Side chain swaps in a minibinder against a Dactylosporangium Roadblock/LAMTOR2 protein

The most distinctive residue of this site was an aspartate on a loop of the target, a Roadblock/LAMTOR2 domain-containing protein from Dactylosporangium. Beside it lay a largely nonpolar helix face, flanked by charged residues. All the structures and binding outcomes here came from prediction, and none was measured.

Target sequence: MTTDTELRGELLAELHRLRRAVPELTGCLVASTDGLLIVDDAETVVVEGVAALAAACLGVSQRIADSAGHEDFQEVLISSTGGHVAMYLAGNGAVLVLLAGAEANVARLHHEARRSIAVVSRVVATAALTFSQALPEPARW

Starting binder, 83 residues: SEEARRFLEESRRLRRAAFRIFRDLDVDVEEAERILRLFRNFLRRIERAEFEEEDRELVRRLIRMARAYIRELKFEIERARRQ

Here is the predicted structure of the unmutated complex.
């Protein structure tokens, strides 16, 4: 008997853990691949807008990787003088987005994100198998 | 509930339409304005509808989503017109 509230709680707990593990993060969020925010731990950013844009960006980026013949698409990084935005596919229906300051070590971001992706992937897969209304369908993009 | 599910389904269609605008470097301003009007209509309707307690969290997320998509579409339209 896993409810939407419990699944969102598990995701939020993971975001809290991630922020403690990576102090350079200024925010993080999980969204569906169709651009609906699920949970976030960010203070000053309009996270719903980031969720929408990140989903679109990841979709196009995966198509680029496919066209290049690259297997195992992993992430997109946007680097600016003001900071970094790292975006990851998490299973077959979710995206993880990390917002970090300019001082953040990018390799460390990717390393820590891969740990969180496993958690997010499991939770999203469980939701897709038991119910679906607030989460994306696994086979649809 | 059935009402909340209809709004969720509509929101997916609207989000897909918006993705076509977000991914284009050369924004179709007329289409972006049409999609913006659809999101505004969606927002007005969902804010006036009544929902059961079990749907309130989902509805809150859909309202926040609609506001965010409106903001992003307005930004794209303004950017395209400055160029």
């Amino acid at each position: 008997m896993t409810t939407d509230t419990e699944l969102r709680g598990e995701l939020l707990a993971e975001l809290h853990r991630l922020r403690r593990a990576v102090p350079e993060l200024t925010g993080c969020l999980v969204a569906s691949t169709d651009g609906l925010l699920i949970v976030d731990d960010a203070e000053t950013v309009v996270v719903e807008g980031v969720a929408a844009l990140a989903a679109a960006c990841l979709g196009v980026s995966q198509r680029i990787a496919d066209s290049a013949g690259h297997e195992d698409f992993q992430e997109v990084l946007i680097s600016s003088t003001g900071g970094h935005v790292a975006m990851y596919l998490a299973g077959n229906g979710a995206v993880l987005v990390l917002l970090a300051g300019a001082e953040a070590n990018v390799a460390r971001l990717h390393h820590e994100a891969r740990r969180s992706i496993a958690v997010v992937s499991r939770v999203v897969a469980t939701a897709a198998l038991t119910f679906s209304q607030a989460l994306p369908e696994p086979a649809r993009w | 509930s059935e009402e909340a599910r209809r709004f969720l389904e509509e929101s997916r269609r609207l989000r897909r339409a918006a993705f076509r605008i977000f991914r284009d470097l050369d924004v179709d301003v007329e289409e972006a304005e049409r999609i913006l009007r659809l999101f505004r209509n969606f927002l007005r309707r969902i804010e006036r509808a009544e929902f059961e307690e079990e749907d309130r969290e989902l509805v809150r997320r859909l309202i926040r989503m609609a506001r965010a998509y409106i903001r992003e579409l307005k930004f794209e339209i303004e950017r395209a017109r400055r160029q």

In the starting model, binder helix 1 met that aspartate, target Asp34, and reached across to target Leu53 and Ala55. Binder helix 3 ran from target Arg8 past Leu36 to Glu48 and Gly49. Each variant was made by swapping binder residues in the best design so far, which I call the baseline.

1. Predicted affinity for the Glu57 to Asp variant stayed about the same. On binder helix 3, Glu57 had rested against target Arg8 and formed a salt bridge with it. The shorter Asp kept the bridge but lost the packing, while binder Phe22 gained contact with target Ala56. Either acid seemed adequate, and the baseline kept Glu57.

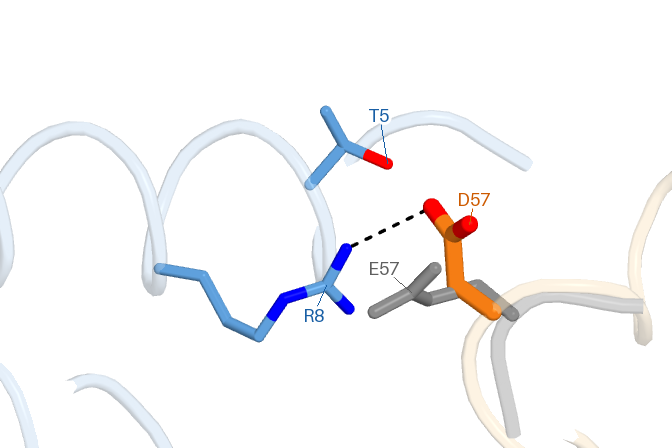
Glu57 to Asp near target Thr5 and Arg8, with the old side chain in gray, the new one in orange and target residues in blue. These views use one predicted model apiece and draw its polar contacts as dashes; only those that persist from model to model count as bonds in the text.

2. With Arg61 to Glu and Arg64 to Tyr, predicted binding fell sharply. In helix 3, Arg61 had hydrogen bonded to the backbone of target Leu37, despite the like charge of target Arg8 nearby, and Arg64 had paired with target Glu48. The variant could not be placed reliably on the target, and the cost of each swap was unresolved.

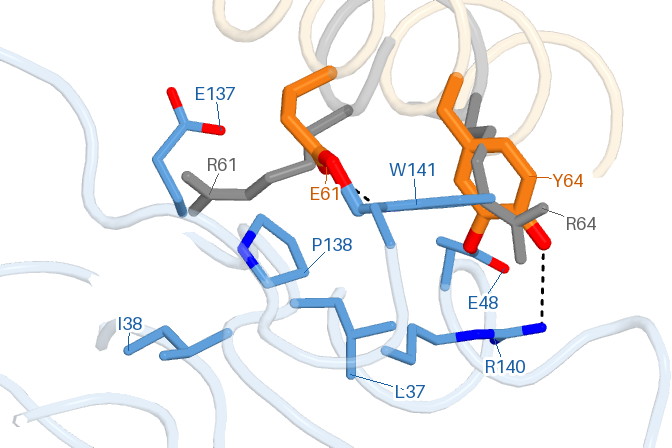
Arg61 to Glu and Arg64 to Tyr, with target residues including Leu37, Ile38 and Glu48.

3. In the variant with Arg15 to Val and Phe22 to Ile, modelled recognition was far poorer than in the baseline. On helix 1, Arg15 had held target Asp34 by both side chain and backbone, while Phe22 lay against target Leu53. No dependable complex emerged. Valine cannot supply those polar bonds, though losing the ring may also have hurt.

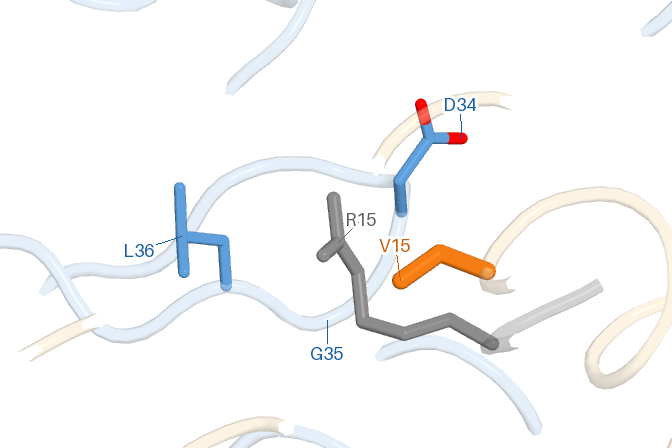
Arg15 to Val beside target Asp34, Gly35 and Leu36.

4. Once Arg71 to Glu and Glu72 to Val were made, the predicted interaction was weakened. On helix 3, Arg71 had only grazed target Val46, whereas Glu72 lay across target Gly49 and Leu53. A short, branched valine may have lacked the reach for that surface, but the second swap and an uncertain docking left this open.

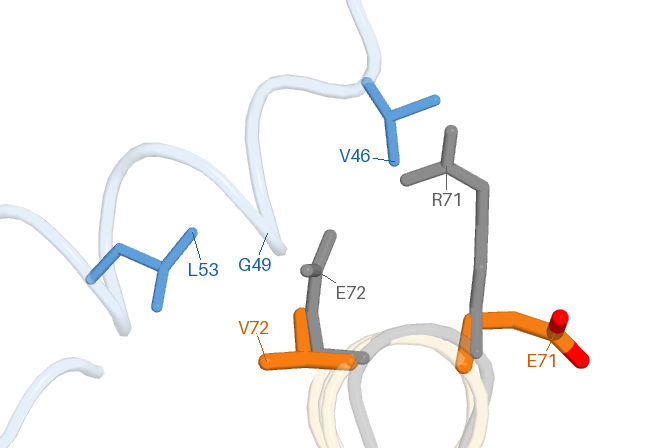
Arg71 to Glu and Glu72 to Val near target Val46, Gly49 and Leu53.

5. Predicted affinity for the Arg61 to Trp variant dropped steeply. The swap removed a positive charge near target Arg8, but also the side chain that bonded to the target's Leu37 backbone, and no convincing binding mode remained. A broad, rigid indole probably fitted poorly where a flexible arginine had lain.

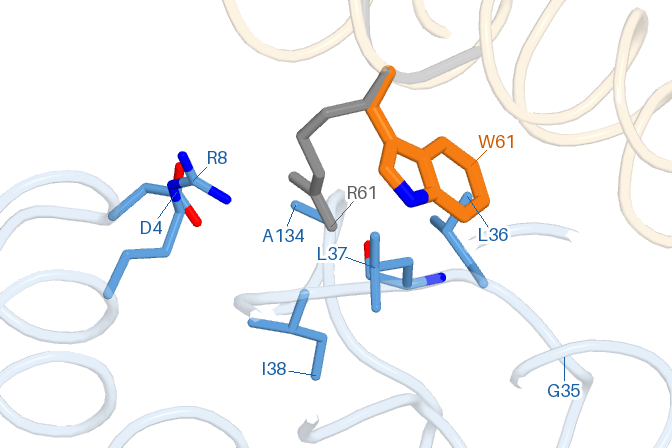
Arg61 to Trp, laid onto the baseline pose, among target residues including Arg8, Leu36 and Leu37.

6. When Arg64 was swapped to Gly, computed binding went down. Arg64 had lain along target Glu48 and neutralized its charge, and without it the binder's position became uncertain. Glycine offers neither packing nor charge and also tends to loosen helices, so any of these could have contributed.

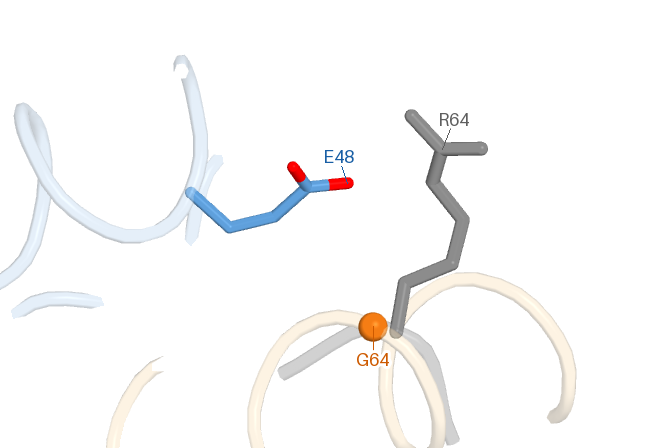
Arg64 to Gly opposite target Glu48.

7. In the Arg15 to Asn variant, predicted recognition was much poorer than in the baseline. The model no longer settled on a trustworthy complex. Asparagine can donate hydrogen bonds, but it is short and neutral, so it likely could not replace the arginine's combined grip on the carboxylate and backbone of target Asp34.

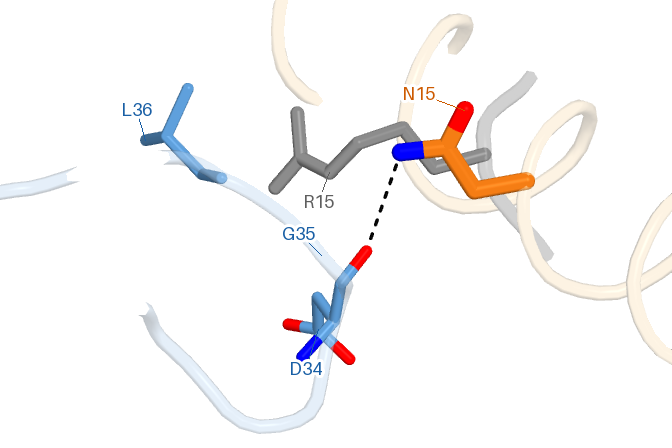
Arg15 to Asn at target Asp34, Gly35 and Leu36.

8. Once Arg61 to Phe and Ala68 to Arg were introduced, the modelled interaction was badly undermined. Ala68, on helix 3, had sat against target Glu48, where an arginine might find a charge partner but little room. Phenylalanine could not bond to the target's Leu37 backbone, and it echoed the earlier tryptophan. With no reliable structure, neither swap could be singled out.

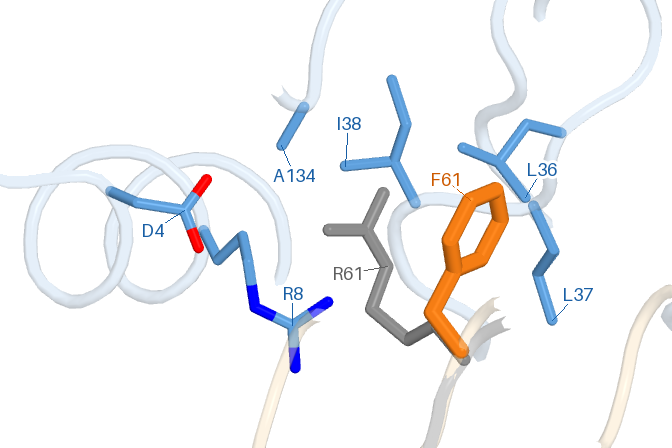
Arg61 to Phe, superimposed on the baseline pose, near target residues including Arg8, Leu37 and Ile38.

9. Predicted affinity for the variant with Arg15 to Lys and Arg64 to Tyr went far down. The arginines had formed salt bridges with target Asp34 and Glu48 respectively, and the new contacts could not be trusted. Lysine keeps the charge but lacks arginine's flat array of hydrogen bond donors. That may have mattered, although the tyrosine alone could have been responsible.

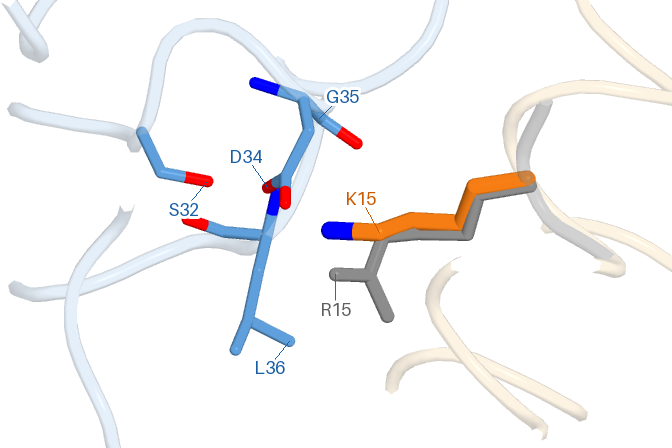
Arg15 to Lys, laid onto the baseline pose, with target Ser32, Asp34, Gly35 and Leu36.

10. With Glu72 swapped to Ser, expected binding fell heavily. Glu72 had made no salt bridge, instead covering target Gly49 and Leu53, and the serine variant had no well-defined placement. As with valine, the likely problem was a side chain too short to cover this patch. The starting design remained the baseline.

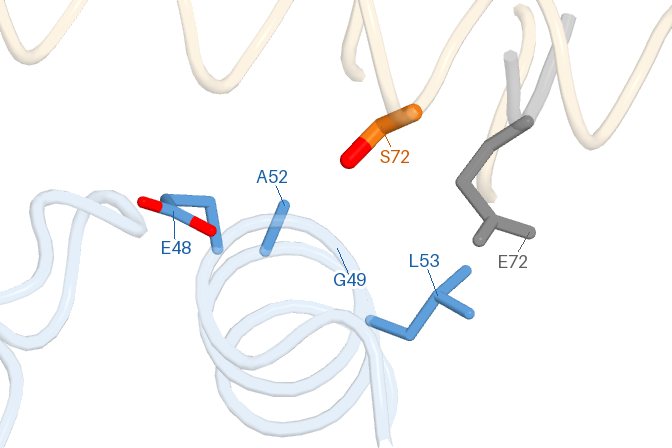
Glu72 to Ser facing target Glu48, Gly49, Ala52 and Leu53.

11. In the variant with Arg23 to Glu and Glu72 to Leu, predicted recognition was greatly improved over the baseline. On helix 1, Arg23 had only brushed target Val60, whereas Glu23 settled against it and formed a salt bridge with target Arg63. Leu72 still covered target Gly49 and Leu53, plausibly sparing the cost of holding an acid against a nonpolar surface. The binder also shifted on the target, and neither swap could be credited alone. Both entered the new baseline.

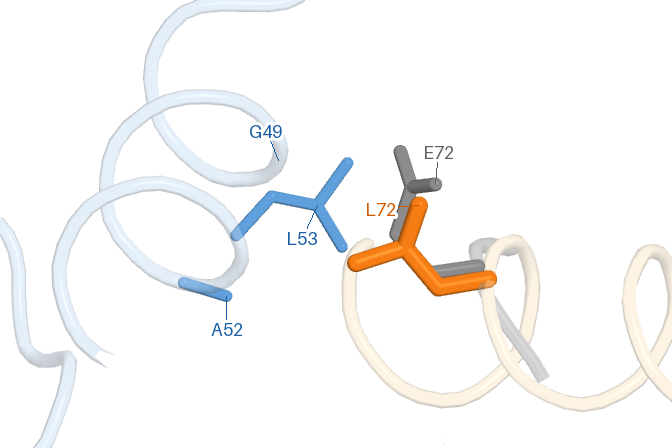
Glu72 to Leu facing target Gly49, Ala52 and Leu53.

12. Once Glu57 to Asp and Leu58 to Phe were made, the predicted interaction was roughly preserved. This time Asp57 lost hold of target Arg8. Its helix 3 neighbour Leu58 had skimmed target Trp141, and Phe58 found no lasting partner. Binder Arg61 also lost its hydrogen bond to target Leu37, suggesting that these particular contacts were dispensable. Neither swap was kept.

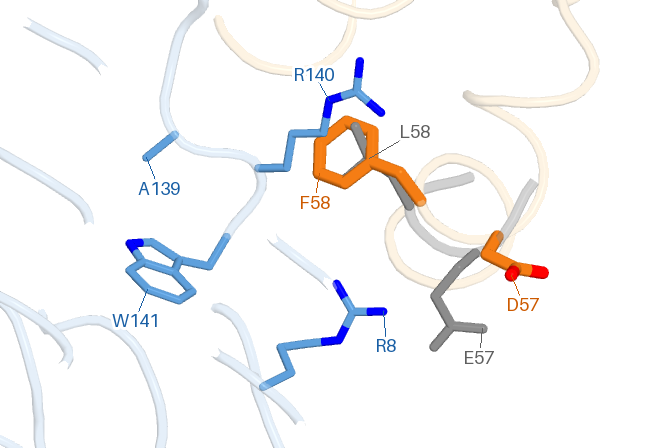
Glu57 to Asp and Leu58 to Phe, with target Arg8, Ala139, Arg140 and Trp141.

13. Predicted affinity for the Phe22 to His variant fell a long way. Phe22 had leaned on target Leu53, and with histidine the binder could not be docked with any certainty. The smaller, more polar ring was presumably a poor partner for leucine, so the baseline kept Phe22.

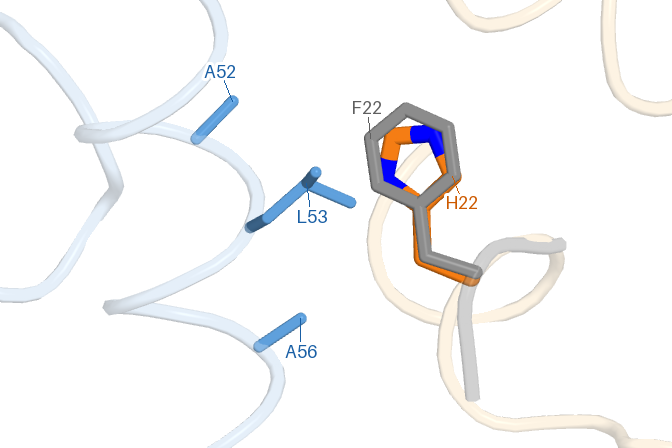
Phe22 to His near target Ala52, Leu53 and Ala56.

14. When Ile46 was swapped to Leu, computed binding stayed about level. This position sat on binder helix 2, and neither side chain consistently touched the target. Binder Glu57 lost its packing against target Arg8 at no evident cost. The swap was not carried forward.

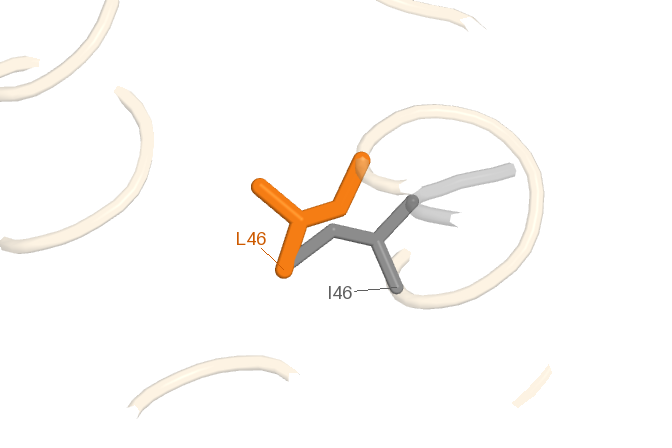
Ile46 to Leu, with no target residue close enough to be drawn.

15. In the variant with Glu3 to Arg and Met65 to Ile, modelled recognition was far poorer than in the baseline. Glu3, on helix 1, had no stable target contact, while Met65, on helix 3, had nestled against target Leu36. A branched isoleucine may have fitted worse than flexible methionine, but the predicted arrangement was unreliable and neither swap was tried alone.

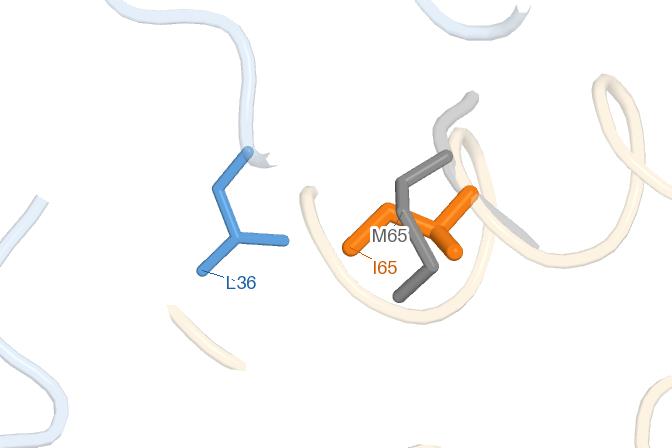
Met65 to Ile beside target Leu36.

16. Once Glu23 was changed to Thr, the predicted interaction held at about the baseline level. Thr23 gave up the salt bridge with target Arg63, kept target Val60 and added target Ala56. Elsewhere, binder Leu8 met target Gln133, and binder Arg61 bonded to the backbone of target Ala134. The bridge therefore looked replaceable, perhaps because the new contacts compensated. The baseline retained Glu23.

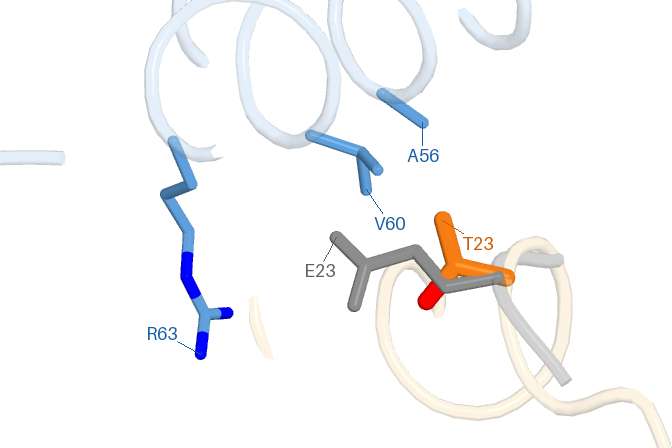
Glu23 to Thr near target Ala56, Val60 and Arg63.

17. Predicted affinity for the Arg12 to Phe variant went down sharply. On helix 1, Arg12 had formed a salt bridge with target Asp34, and Phe12 merely rested against that residue. Contacts from binder Arg15 to target Gly35 and from binder Leu62 to target Leu36 also disappeared. Covering a carboxylate while removing its charge partner was the probable cost, and Arg12 stayed.

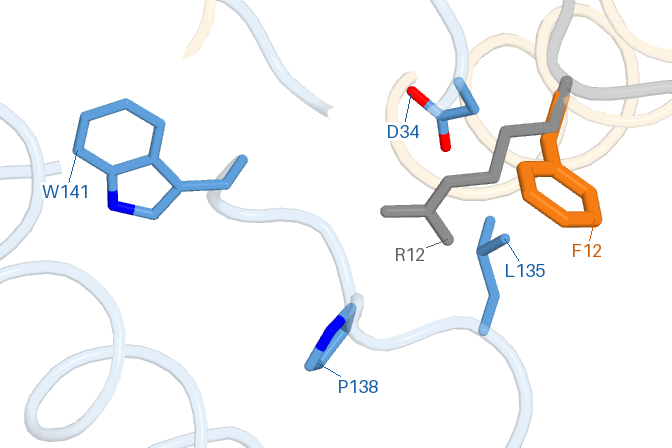
Arg12 to Phe with target Asp34, Leu135, Pro138 and Trp141.

18. With Phe19 swapped to Leu, predicted binding went up. On helix 1, Phe19 had touched target Asp34, Gly35, Ala55 and Ala56, and Leu19 traded Gly35 for target Ala52. Binder Arg15 moved its packing from target Gly35 to Leu36, binder Glu23 gained target Ala56, and binder Leu62 lost target Leu36. The smaller leucine may have sat more snugly against the alanines. This swap was kept.

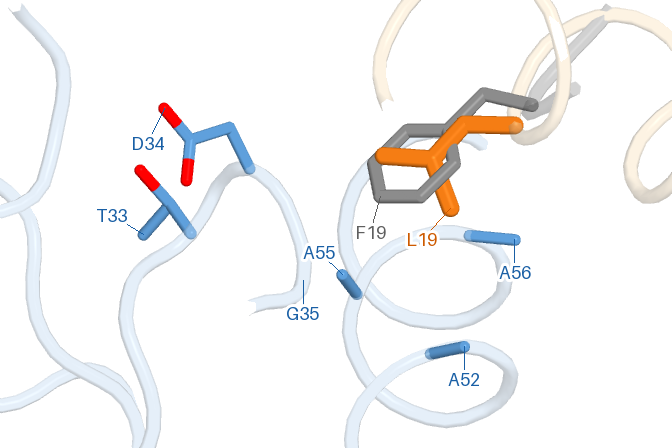
Phe19 to Leu among target residues including Asp34, Ala52, Ala55 and Ala56.

The best design overall carried Phe19 to Leu, Arg23 to Glu and Glu72 to Leu. It was predicted to bind far better than the start, with a confidently modelled interface.

Final binder: SEEARRFLEESRRLRRAALRIFEDLDVDVEEAERILRLFRNFLRRIERAEFEEEDRELVRRLIRMARAYIRLLKFEIERARRQ

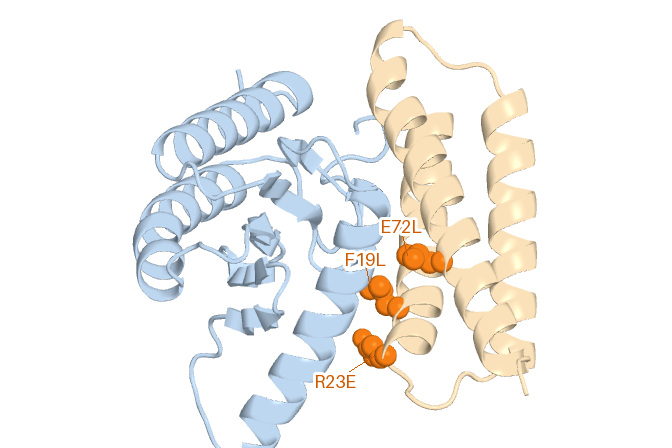
The whole final complex, with the target in pale blue, the binder in pale orange and the side chains that differ from the start as orange spheres.

For this target, the predictions favored arginines at binder positions 12 and 15 to engage target Asp34. Across the nonpolar face formed by target Gly49, Ala52, Leu53, Ala55 and Ala56, they favored hydrophobic side chains of suitable size: leucine at binder position 19, phenylalanine at 22 and leucine at 72, although that last swap was never isolated. Binder Arg61 near target Arg8 and binder Arg64 against target Glu48 were worth keeping. So were binder Met65 and Ala68, on the weaker evidence of paired swaps. There was more freedom at binder position 23, which took Glu or Thr, and at 57, which took either acid.

The predictions disfavored neutral replacements for the arginines at target Asp34, aromatic rings at binder position 61, glycine at 64, a polar ring at 22 and short side chains at 72. The preferred surface matched the target's Asp34 and Glu48 with long, positive side chains and covered the adjoining helix face with close-fitting nonpolar ones.